Our target is a bacterial glutaredoxin domain-containing protein, with this sequence: MTLFTKDDCVRCARLKRQFNLAAMEVRVEVLDDTNSSALAHLAWHSLVEVARKNLPVLVLDDSSTEADFGRIEHLLTRRAIQYGVVFRPPSPRPGCESGQCRMN

Our starting binder is a nanobody, numbered straight along its chain: QVQLQESGGGLVQPGGSLRLSCAASGSITDIINWGWYRQAPGKQREPVAISIDDRPSKYAEPVKGRFTISRDNAQNKVYLQMNSLKPEDTAVYYCWLAQSGDMRQSWGQGTQVTVSS

This is the structural model for those sequences.
């Protein structure tokens, strides 16, 4: 499982604080000006244009992809439970669902 | 800003070989990832091979051992050597690159490869 991030990404920083990603076997790849390997990995999953518009993006163990932040947070929560890793639970307010989104 | 032009496509018998070429024009000093995608009729475009600077190239599983990507930075070209071609390799092949800075992609117009007896 691979999480693609950038250093100036607020949502990416939130996930890194919420989850011990290394303990959950989630590889974090940072898209910077020199990381040709991360960009090539992202391109392999046809996520380059998605990631230009929105980060983070997730590639699952079965090579399926996810770009919706609420779904990424849910998938990481399930993985933390599966790995027995302590995590910070998401806020108990409505997320982006059915056209109602308070998270920006 | 980078323009890509493919050549070397055509009709070939099963077991045959083709060499695709792609010439880049414009500023290429920031081109880190060069490669080839293909699209068969009725299918989504898929990656075939990506050249990653001086690191090992990445290949789609169906083409491993048969296809070899290489690039010539002095001539601003990337190549795809396709050996042991199969009917399943029939597709339009697109040259592709991505620049690391702004993550912009550039695509060629495509070259047809047809593998048929």
């Amino acid at each position: 499982m691979t999480l693609f991030t950038k250093d100036d990404c607020v949502r990416c920083a939130r996930l890194k604080r919420q989850f011990n990603l290394a303990a959950m076997e989630v590889r974090v790849e940072v898209l910077d000006d020199t990381n040709s390997s991360a960009l090539a990995h992202l391109a392999w999953h046809s996520l380059v244009e998605v990631a230009r518009k929105n980060l983070p993006v997730l590639v699952l163990d079965d090579s399926s992809t996810e770009a919706d932040f609420g779904r990424i947070e849910h998938l990481l929560t399930r993985r933390a439970i599966q790995y027995g890793v302590v995590f910070r639970p998401p806020s108990p307010r409505p997320g982006c669902e059915s056209g109602q989104c308070r998270m920006n | 800003q980078v323009q890509l032009q493919e050549s070397g496509g055509g009709l070939v018998q099963p077991g045959g070989s083709l060499r695709l070429s792609c010439a880049a024009s414009g500023s290429i000093t920031d081109i880190i990832n060069w490669g080839w995608y293909r699209q068969a009729p009725g299918k989504q475009r898929e990656p075939v091979a990506i050249s990653i600077d001086d690191r090992p190239s990445k290949y789609a599983e169906p083409v491993k051992g048969r296809f070899t990507i290489s690039r010539d930075n002095a001539q601003n070209k990337v190549y795809l050597q396709m050996n042991s071609l199969k009917p399943e390799d029939t597709a339009v092949y697109y040259c592709w690159l991505a620049q690391s800075g702004d993550m912009r992609q550039s695509w060629g117009q495509g070259t047809q490869v047809t593998v048929s007896s």

The structures and binding outcomes you will meet here are all predictions, with no measured affinities behind them.

We begin with the binder's Ile32 to Lys, in CDR1, and Gly101 to Ser, in CDR3. Here's the takeaway: predicted binding improves. Ile32 has no lasting contact with the target, whereas lysine lies against the target's Ser36. Position 101 only grazes the target's Asp33, before and after. The lysine's long reach is a plausible explanation, but the substitutions arrive together, so we cannot divide the credit. Both go into our template, the best design so far.

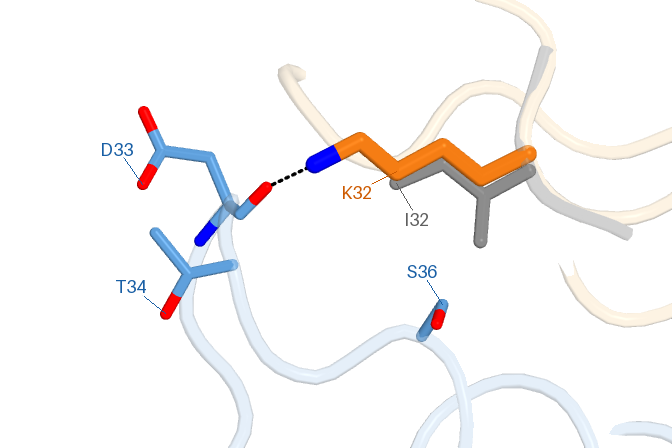
Ile32 to Lys beside the target's Asp33, Thr34 and Ser36, with the old side chain gray, the new one orange and target residues blue. Throughout, dashed lines are the polar contacts of just the one model drawn; a bond that most other predictions lack is treated as absent in the text.

Next come Asp53 to Asn, in CDR2, and Ser100 to Arg, in CDR3. The effect on predicted binding is strongly negative. In the template, Asp53 just brushes the target's Ser36, and Ser100 rests against the target's Asp33. You might expect arginine to pair with that aspartate, but it is also far bulkier than serine and may not fit. The mutant has no reliable placement on the target, so we keep the template.

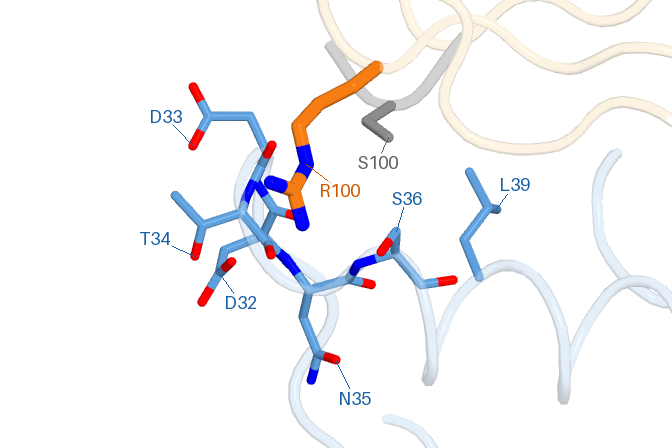
Ser100 to Arg, overlaid on the earlier pose, near target residues Asp32 through Ser36 and Leu39.

Now take Ser100 to Arg with Met103 to Thr, also in CDR3. The binder's modelled hold loosens sharply, and the template stays. Met103 normally spreads across the target's Leu31, Leu39, Val48, Ala51 and Arg52, a largely greasy patch that short, polar threonine would struggle to cover. Again there is no trustworthy pose, and either substitution could be responsible.

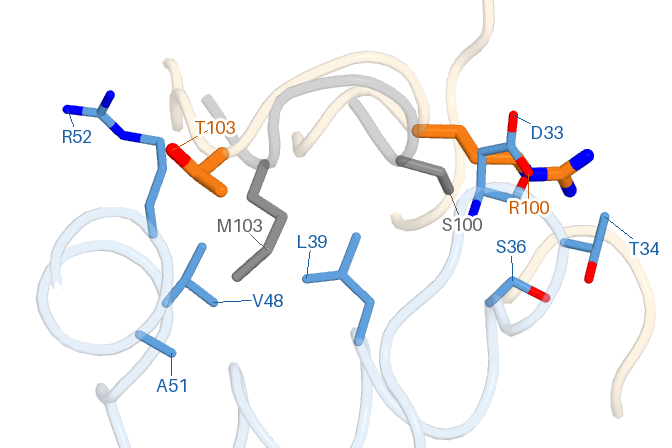
Met103 to Thr and Ser100 to Arg, overlaid on the earlier pose, with the target's Asp33, Leu39, Val48, Ala51 and Arg52.

Staying in CDR3, we have Asp102 to Ser and Gln105 to Glu. In simulations of the complex, this mutant is predicted to bind more favorably than the template. Serine, like the aspartate before it, hardly meets the target's Arg52. Glutamate keeps glutamine's contact with the target's Val48, but brings a negative charge near the target's Glu49, and the binder's Ser100 loses touch with the target's Asp33. These contacts do not explain the gain. Both substitutions carry forward.

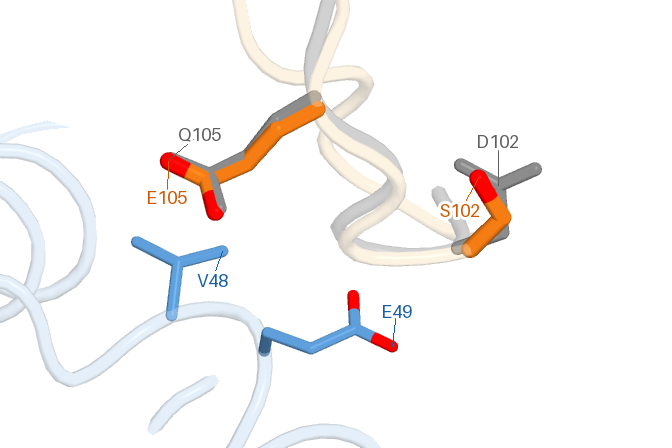
Gln105 to Glu and Asp102 to Ser, with the target's Val48 and Glu49.

The mutant with Arg55 to Leu, in CDR2, and Met103 to Leu is predicted to bind much like the template. Arg55 gives up a hydrogen bond to the target's Ser37, its replacement leaning on Ser36 instead. Of the target residues that Met103 covers, now Leu31, Leu39, Ala51 and Arg52, leucine keeps only Arg52. In CDR1, Lys32 loses a hydrogen bond to the target's Asp33 backbone and its contact with Ser36, and Asn33 loses its bond to the Ser36 backbone. Perhaps CDR2 compensates, since Ile50, Ile52 and Asp53 pick up the target's Ala40, Leu39 and Ser36, respectively. We adopt neither substitution.

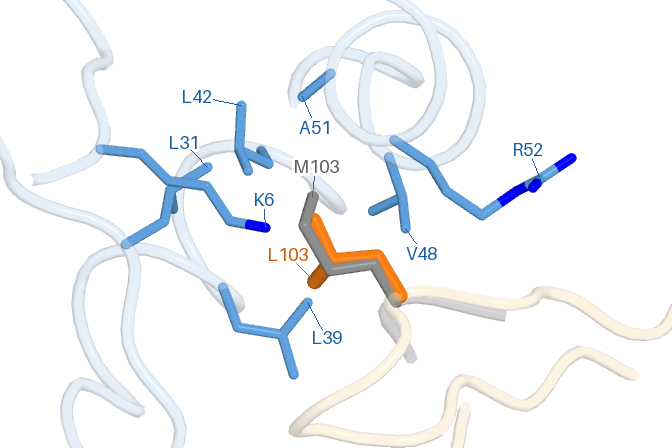
Met103 to Leu among the target's Leu31, Leu39, Val48, Ala51 and Arg52.

For Ala98 to Phe and Glu105 to Tyr, both in CDR3, the takeaway is that computed binding deteriorates badly. Ala98 sits against the target's Leu39, and Glu105 against its Val48. Aromatic rings can suit such nonpolar partners, but these may demand more room than there is. With no dependable pose, that remains a guess, and the template stands.

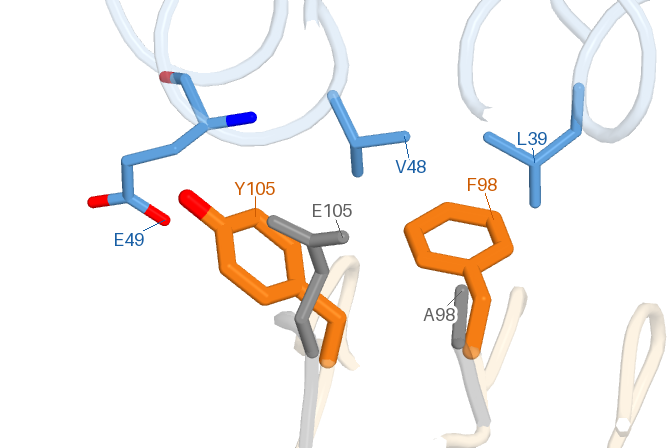
Glu105 to Tyr and Ala98 to Phe, overlaid on the earlier pose, with the target's Leu39, Val48 and Glu49.

The predicted effect of Asp53 to Ser with Glu105 to Arg is heavily negative. Asp53 has only a glancing contact with the target's Ser36. Glu105 lies near the target's Glu49, so reversing its charge looks attractive on paper. Yet the mutant finds no convincing position, a reminder that complementary charges do not guarantee a fit. We leave both out.

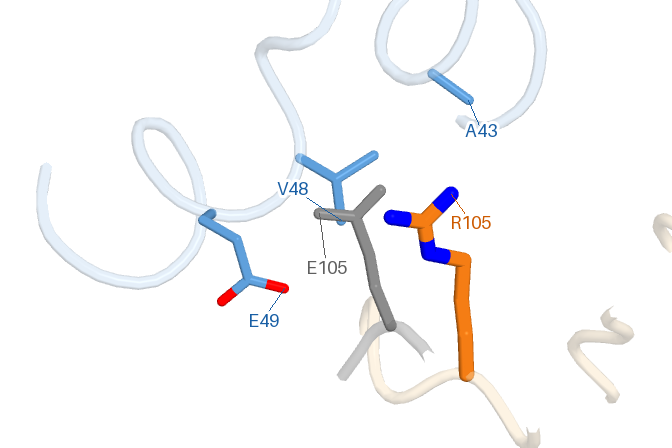
Glu105 to Arg with the target's Ala43, Val48 and Glu49.

With Tyr59 to Trp, in CDR2, and Ser100 to Asn, the modelled hold is essentially unchanged. Either ring at 59 merely skims the target's Trp44. Asparagine does more than serine, settling against the target's Asp33 and hydrogen-bonding to its backbone and to Ser36. The binder's Lys58 also reaches the target's Ala40. But Lys32 loses its own bond to the Asp33 backbone, so we may simply be trading contacts. The template is retained.

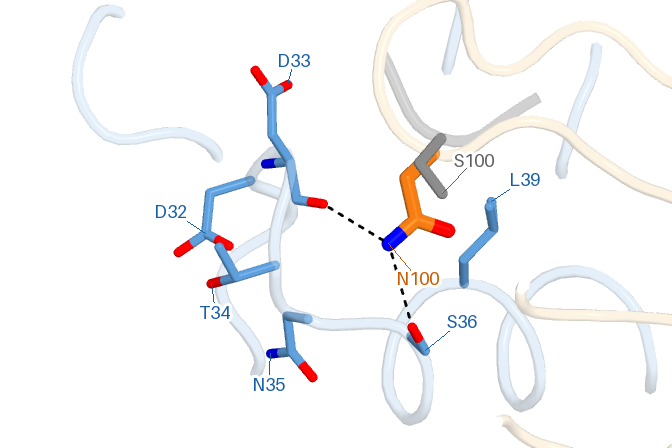
Ser100 to Asn beside target residues Asp32 through Ser36 and Leu39.

In simulations, Lys58 to Arg, in CDR2, is predicted to bind about as favorably as the template. Both side chains are long and positive, and both lie against the target's Trp44. Arginine also touches the target's His41, to no evident benefit, so lysine stays.

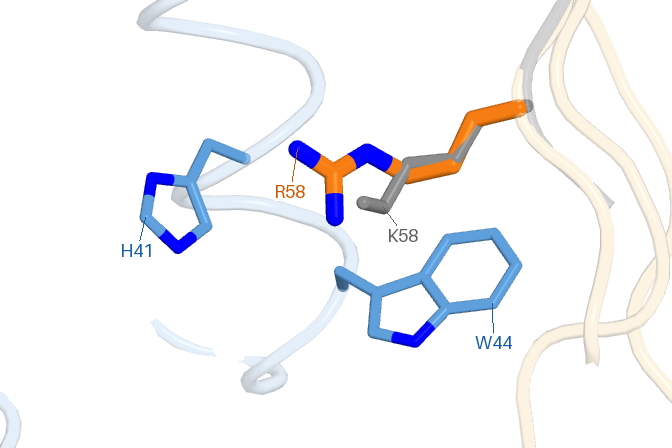
Lys58 to Arg with the target's His41 and Trp44.

The Ala98 to Leu mutant is a stronger predicted binder than the template. Alanine reaches only the target's Leu39, while leucine spans Leu39 and Val48, and the binder's Ser100 regains its contact with the target's Asp33. This is a single substitution, so we can give it the credit. Leucine probably fills a hydrophobic gap that alanine leaves open, with a more adaptable shape than the phenylalanine we saw earlier. It joins the template.

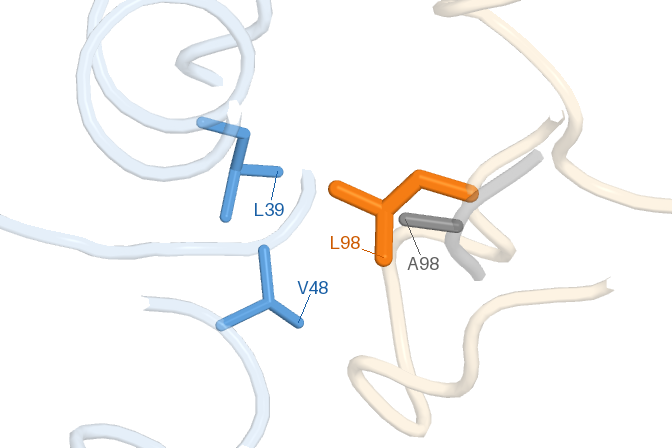
Ala98 to Leu with the target's Leu39 and Val48.

Now consider Ile52 to Phe, in CDR2, together with Lys58 to Arg. The upshot is that predicted binding falls steeply, and no credible pose emerges. Ile52 normally nestles against the target's Ser36 and Ala40, small residues on a helix. Since arginine at 58 is tolerated beside the target's Trp44 in the previous template, suspicion falls on the phenylalanine. Neither is kept.

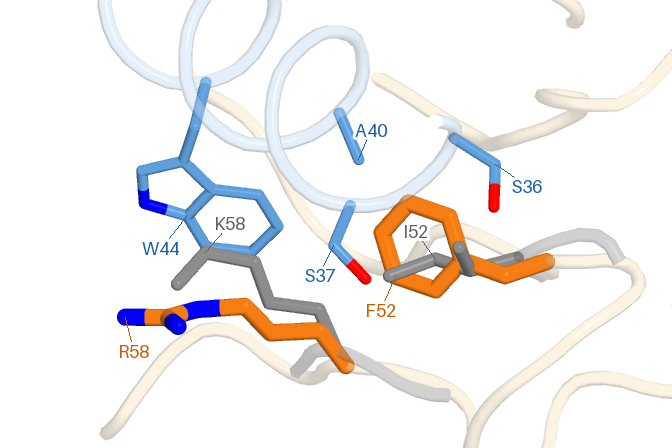
Lys58 to Arg and Ile52 to Phe, overlaid on the earlier pose, with the target's Ser36, Ser37, Ala40 and Trp44.

We return to Arg55 to Leu and Met103 to Leu, now with Leu98 in place. The effect on computed binding is negative. In this template, Met103 covers the target's Leu39, Ala51 and Arg52, and its backbone hydrogen-bonds to Arg52. Leucine keeps only the nonbonded contact with Arg52. As before, position 55 trades its bond to the target's Ser37 for contact with Ser36, and the same CDR1 contacts disappear. The binder's Ile50 gains the target's Ala40, and Asp53 bonds to Ser36, apparently without making up the loss. So a pair that is neutral in one template can cost us in another, and we set it aside.

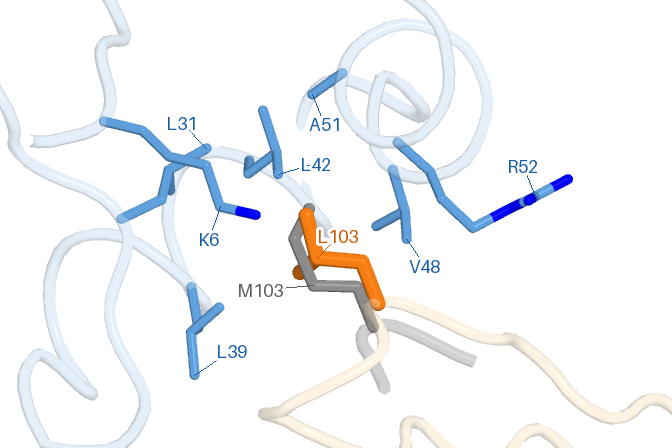
Met103 to Leu with target residues including Leu39, Ala51 and Arg52.

With Ile50 to Trp, in CDR2, the predicted hold loosens dramatically. Isoleucine lies against the target's Trp44, as do the binder's Pro47, Lys58 and Ala60. A second tryptophan probably overcrowds that well-surrounded ring, though we have no reliable pose to show it. Isoleucine remains.

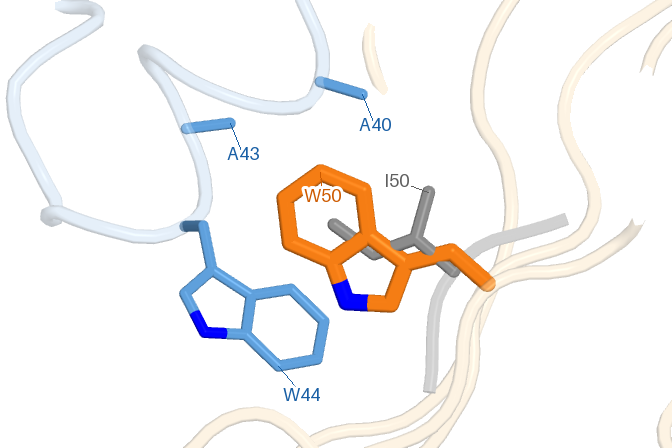
Ile50 to Trp with the target's Ala40, Ala43 and Trp44.

What about Met103 to Leu alone? In simulations it is predicted to bind less favorably than the template. Leucine still touches the target's Arg52, but the backbone hydrogen bond goes, along with the contacts to Leu39 and Ala51. The binder's Lys32 also loses its bond to the target's Asp33 backbone. Both side chains are hydrophobic, which suggests that methionine's unbranched reach is what matters here. We keep it.

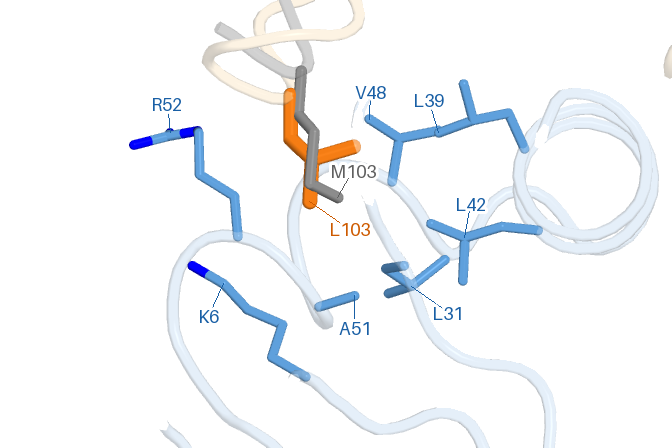
Met103 to Leu as a single substitution, near the target's Leu39, Ala51 and Arg52.

The mutant combining Ile52 to Phe and Arg55 to Leu is a far weaker predicted binder. Phenylalanine meets the same target residues as isoleucine, Ser36 and Ala40, so its bulk reaches nothing new. Leucine touches the target's Ser37 but cannot replace arginine's hydrogen bond. The binder's Lys32 loses its bond to the target's Asp33 backbone, while the binder's Asp30 comes near that same negative residue. Lost bonds and repulsion may both contribute, and the template stays.

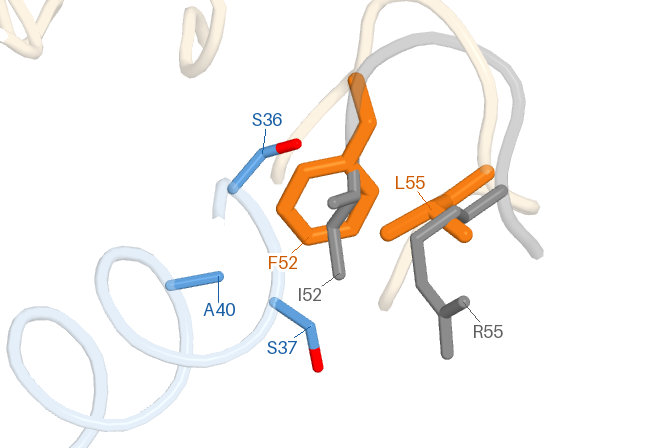
Ile52 to Phe and Arg55 to Leu with the target's Ser36, Ser37 and Ala40.

Pair Ile52 to Phe with Met103 to Leu, and the takeaway is that modelled binding deteriorates severely, without a trustworthy pose. This alters both the CDR2 contact with the target's Ser36 and Ala40 and the CDR3 contact with its Leu39, Ala51 and Arg52. Leucine alone costs less, so phenylalanine probably adds to the damage. Neither carries forward.

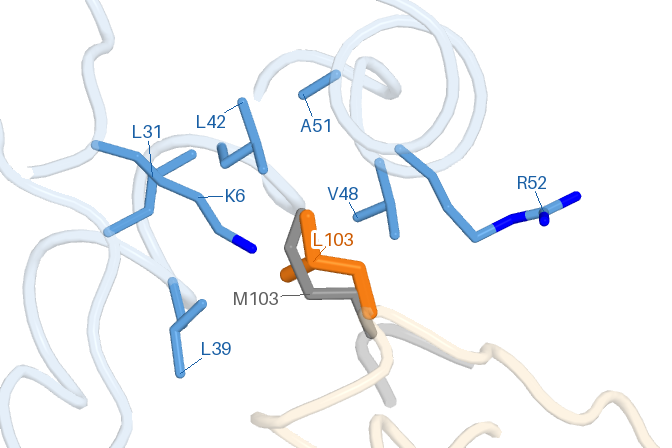
Met103 to Leu, from the double mutant, with the target's Leu39, Ala51 and Arg52.

The predicted effect of Trp96 to Tyr, in CDR3, with Glu105 to Arg is strongly negative. Trp96 covers the target's Ala43, which a smaller ring might do less well, and Glu105 rests on the target's Val48. The mutant cannot be placed with confidence. Both mutants carrying Arg105 fare badly, though neither isolates it. We stay with the template.

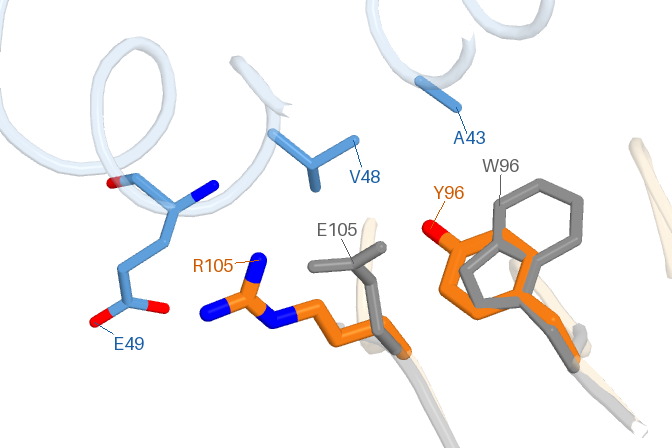
Glu105 to Arg and Trp96 to Tyr, overlaid on the earlier pose, with the target's Ala43, Val48 and Glu49.

With Lys58 to Arg, this time on the Leu98 template, the computed hold is about the same. Arginine again keeps the target's Trp44 and adds His41. Either long, positive side chain seems to serve, and we retain lysine.

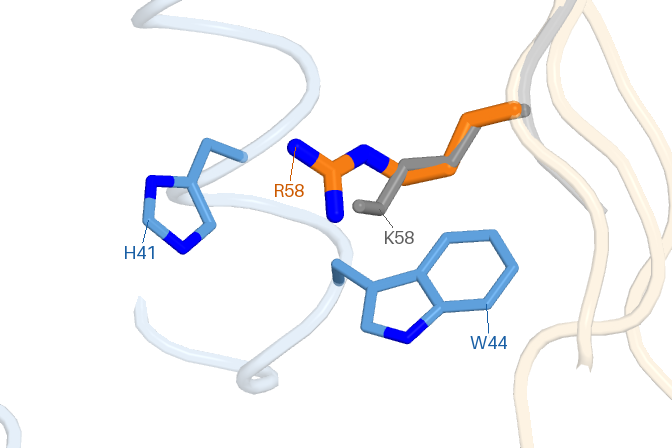
Lys58 to Arg on the Leu98 template, beside the target's His41 and Trp44.

In simulations, the mutant with Ile52 to Arg and Lys58 to Asn is predicted to bind less favorably than the template. Arginine keeps the target's Ser36 and Ala40 and adds Ser37, including a hydrogen bond, while the binder's Asp54 bonds to Ser36. Asparagine still touches the target's Trp44, but the binder's Ala60 no longer does. Perhaps the new polar bonds cannot repay poorer coverage of that ring. We take neither substitution.

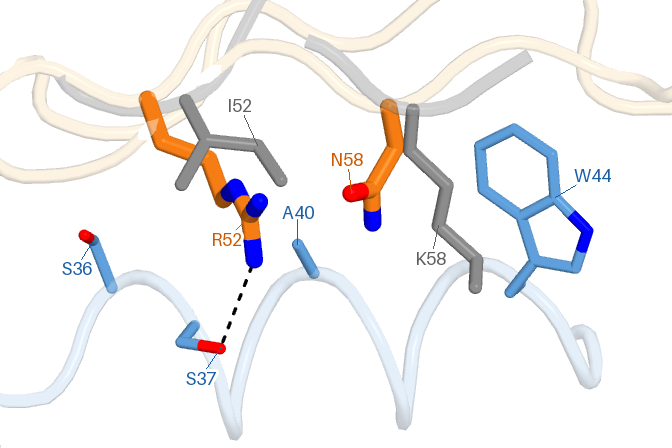
Ile52 to Arg and Lys58 to Asn with the target's Ser36, Ser37, Ala40 and Trp44.

Our best design overall, then, carries Ile32 to Lys, Ala98 to Leu, Gly101 to Ser, Asp102 to Ser and Gln105 to Glu. It is predicted to bind far better than the starting nanobody, with moderate confidence in the modelled interface.

Here is its sequence: QVQLQESGGGLVQPGGSLRLSCAASGSITDIKNWGWYRQAPGKQREPVAISIDDRPSKYAEPVKGRFTISRDNAQNKVYLQMNSLKPEDTAVYYCWLLQSSSMRESWGQGTQVTVSS

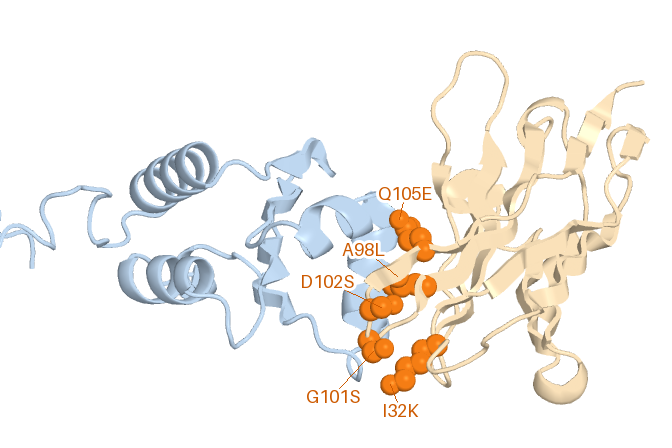
The whole final complex, with the target pale blue, the binder pale orange and side chains that differ from the start as orange spheres.

So what does this target want? The predictions favor close, moderately sized hydrophobic side chains against its helices. Use leucine at binder position 98 to span the target's Leu39 and Val48, and methionine at 103 to reach Leu39, Ala51 and Arg52. Keep Ile52 against the target's Ser36 and Ala40, and Trp96 over its Ala43. Surround the target's Trp44 with the binder's Pro47, Ile50, Ala60 and a lysine or arginine at 58.

The favored design also has polar anchors: the binder's Lys32, Asn33 and framework Tyr37 bond to the target's backbone at Asp33, Ser36 and Ala43, respectively, and Arg55 bonds to its Ser37. Ser100 lies against the target's Asp33, where asparagine appears tolerated too, and Glu105 against its Val48.

The predictions argue against tryptophan at binder position 50 and leucine at 103. From paired substitutions, and so less certainly, they also discourage phenylalanine at 52 or 98, arginine at 100, and arginine or tyrosine at 105. On this surface, extra bulk or a tempting opposite charge is a poorer bet than a side chain that fits.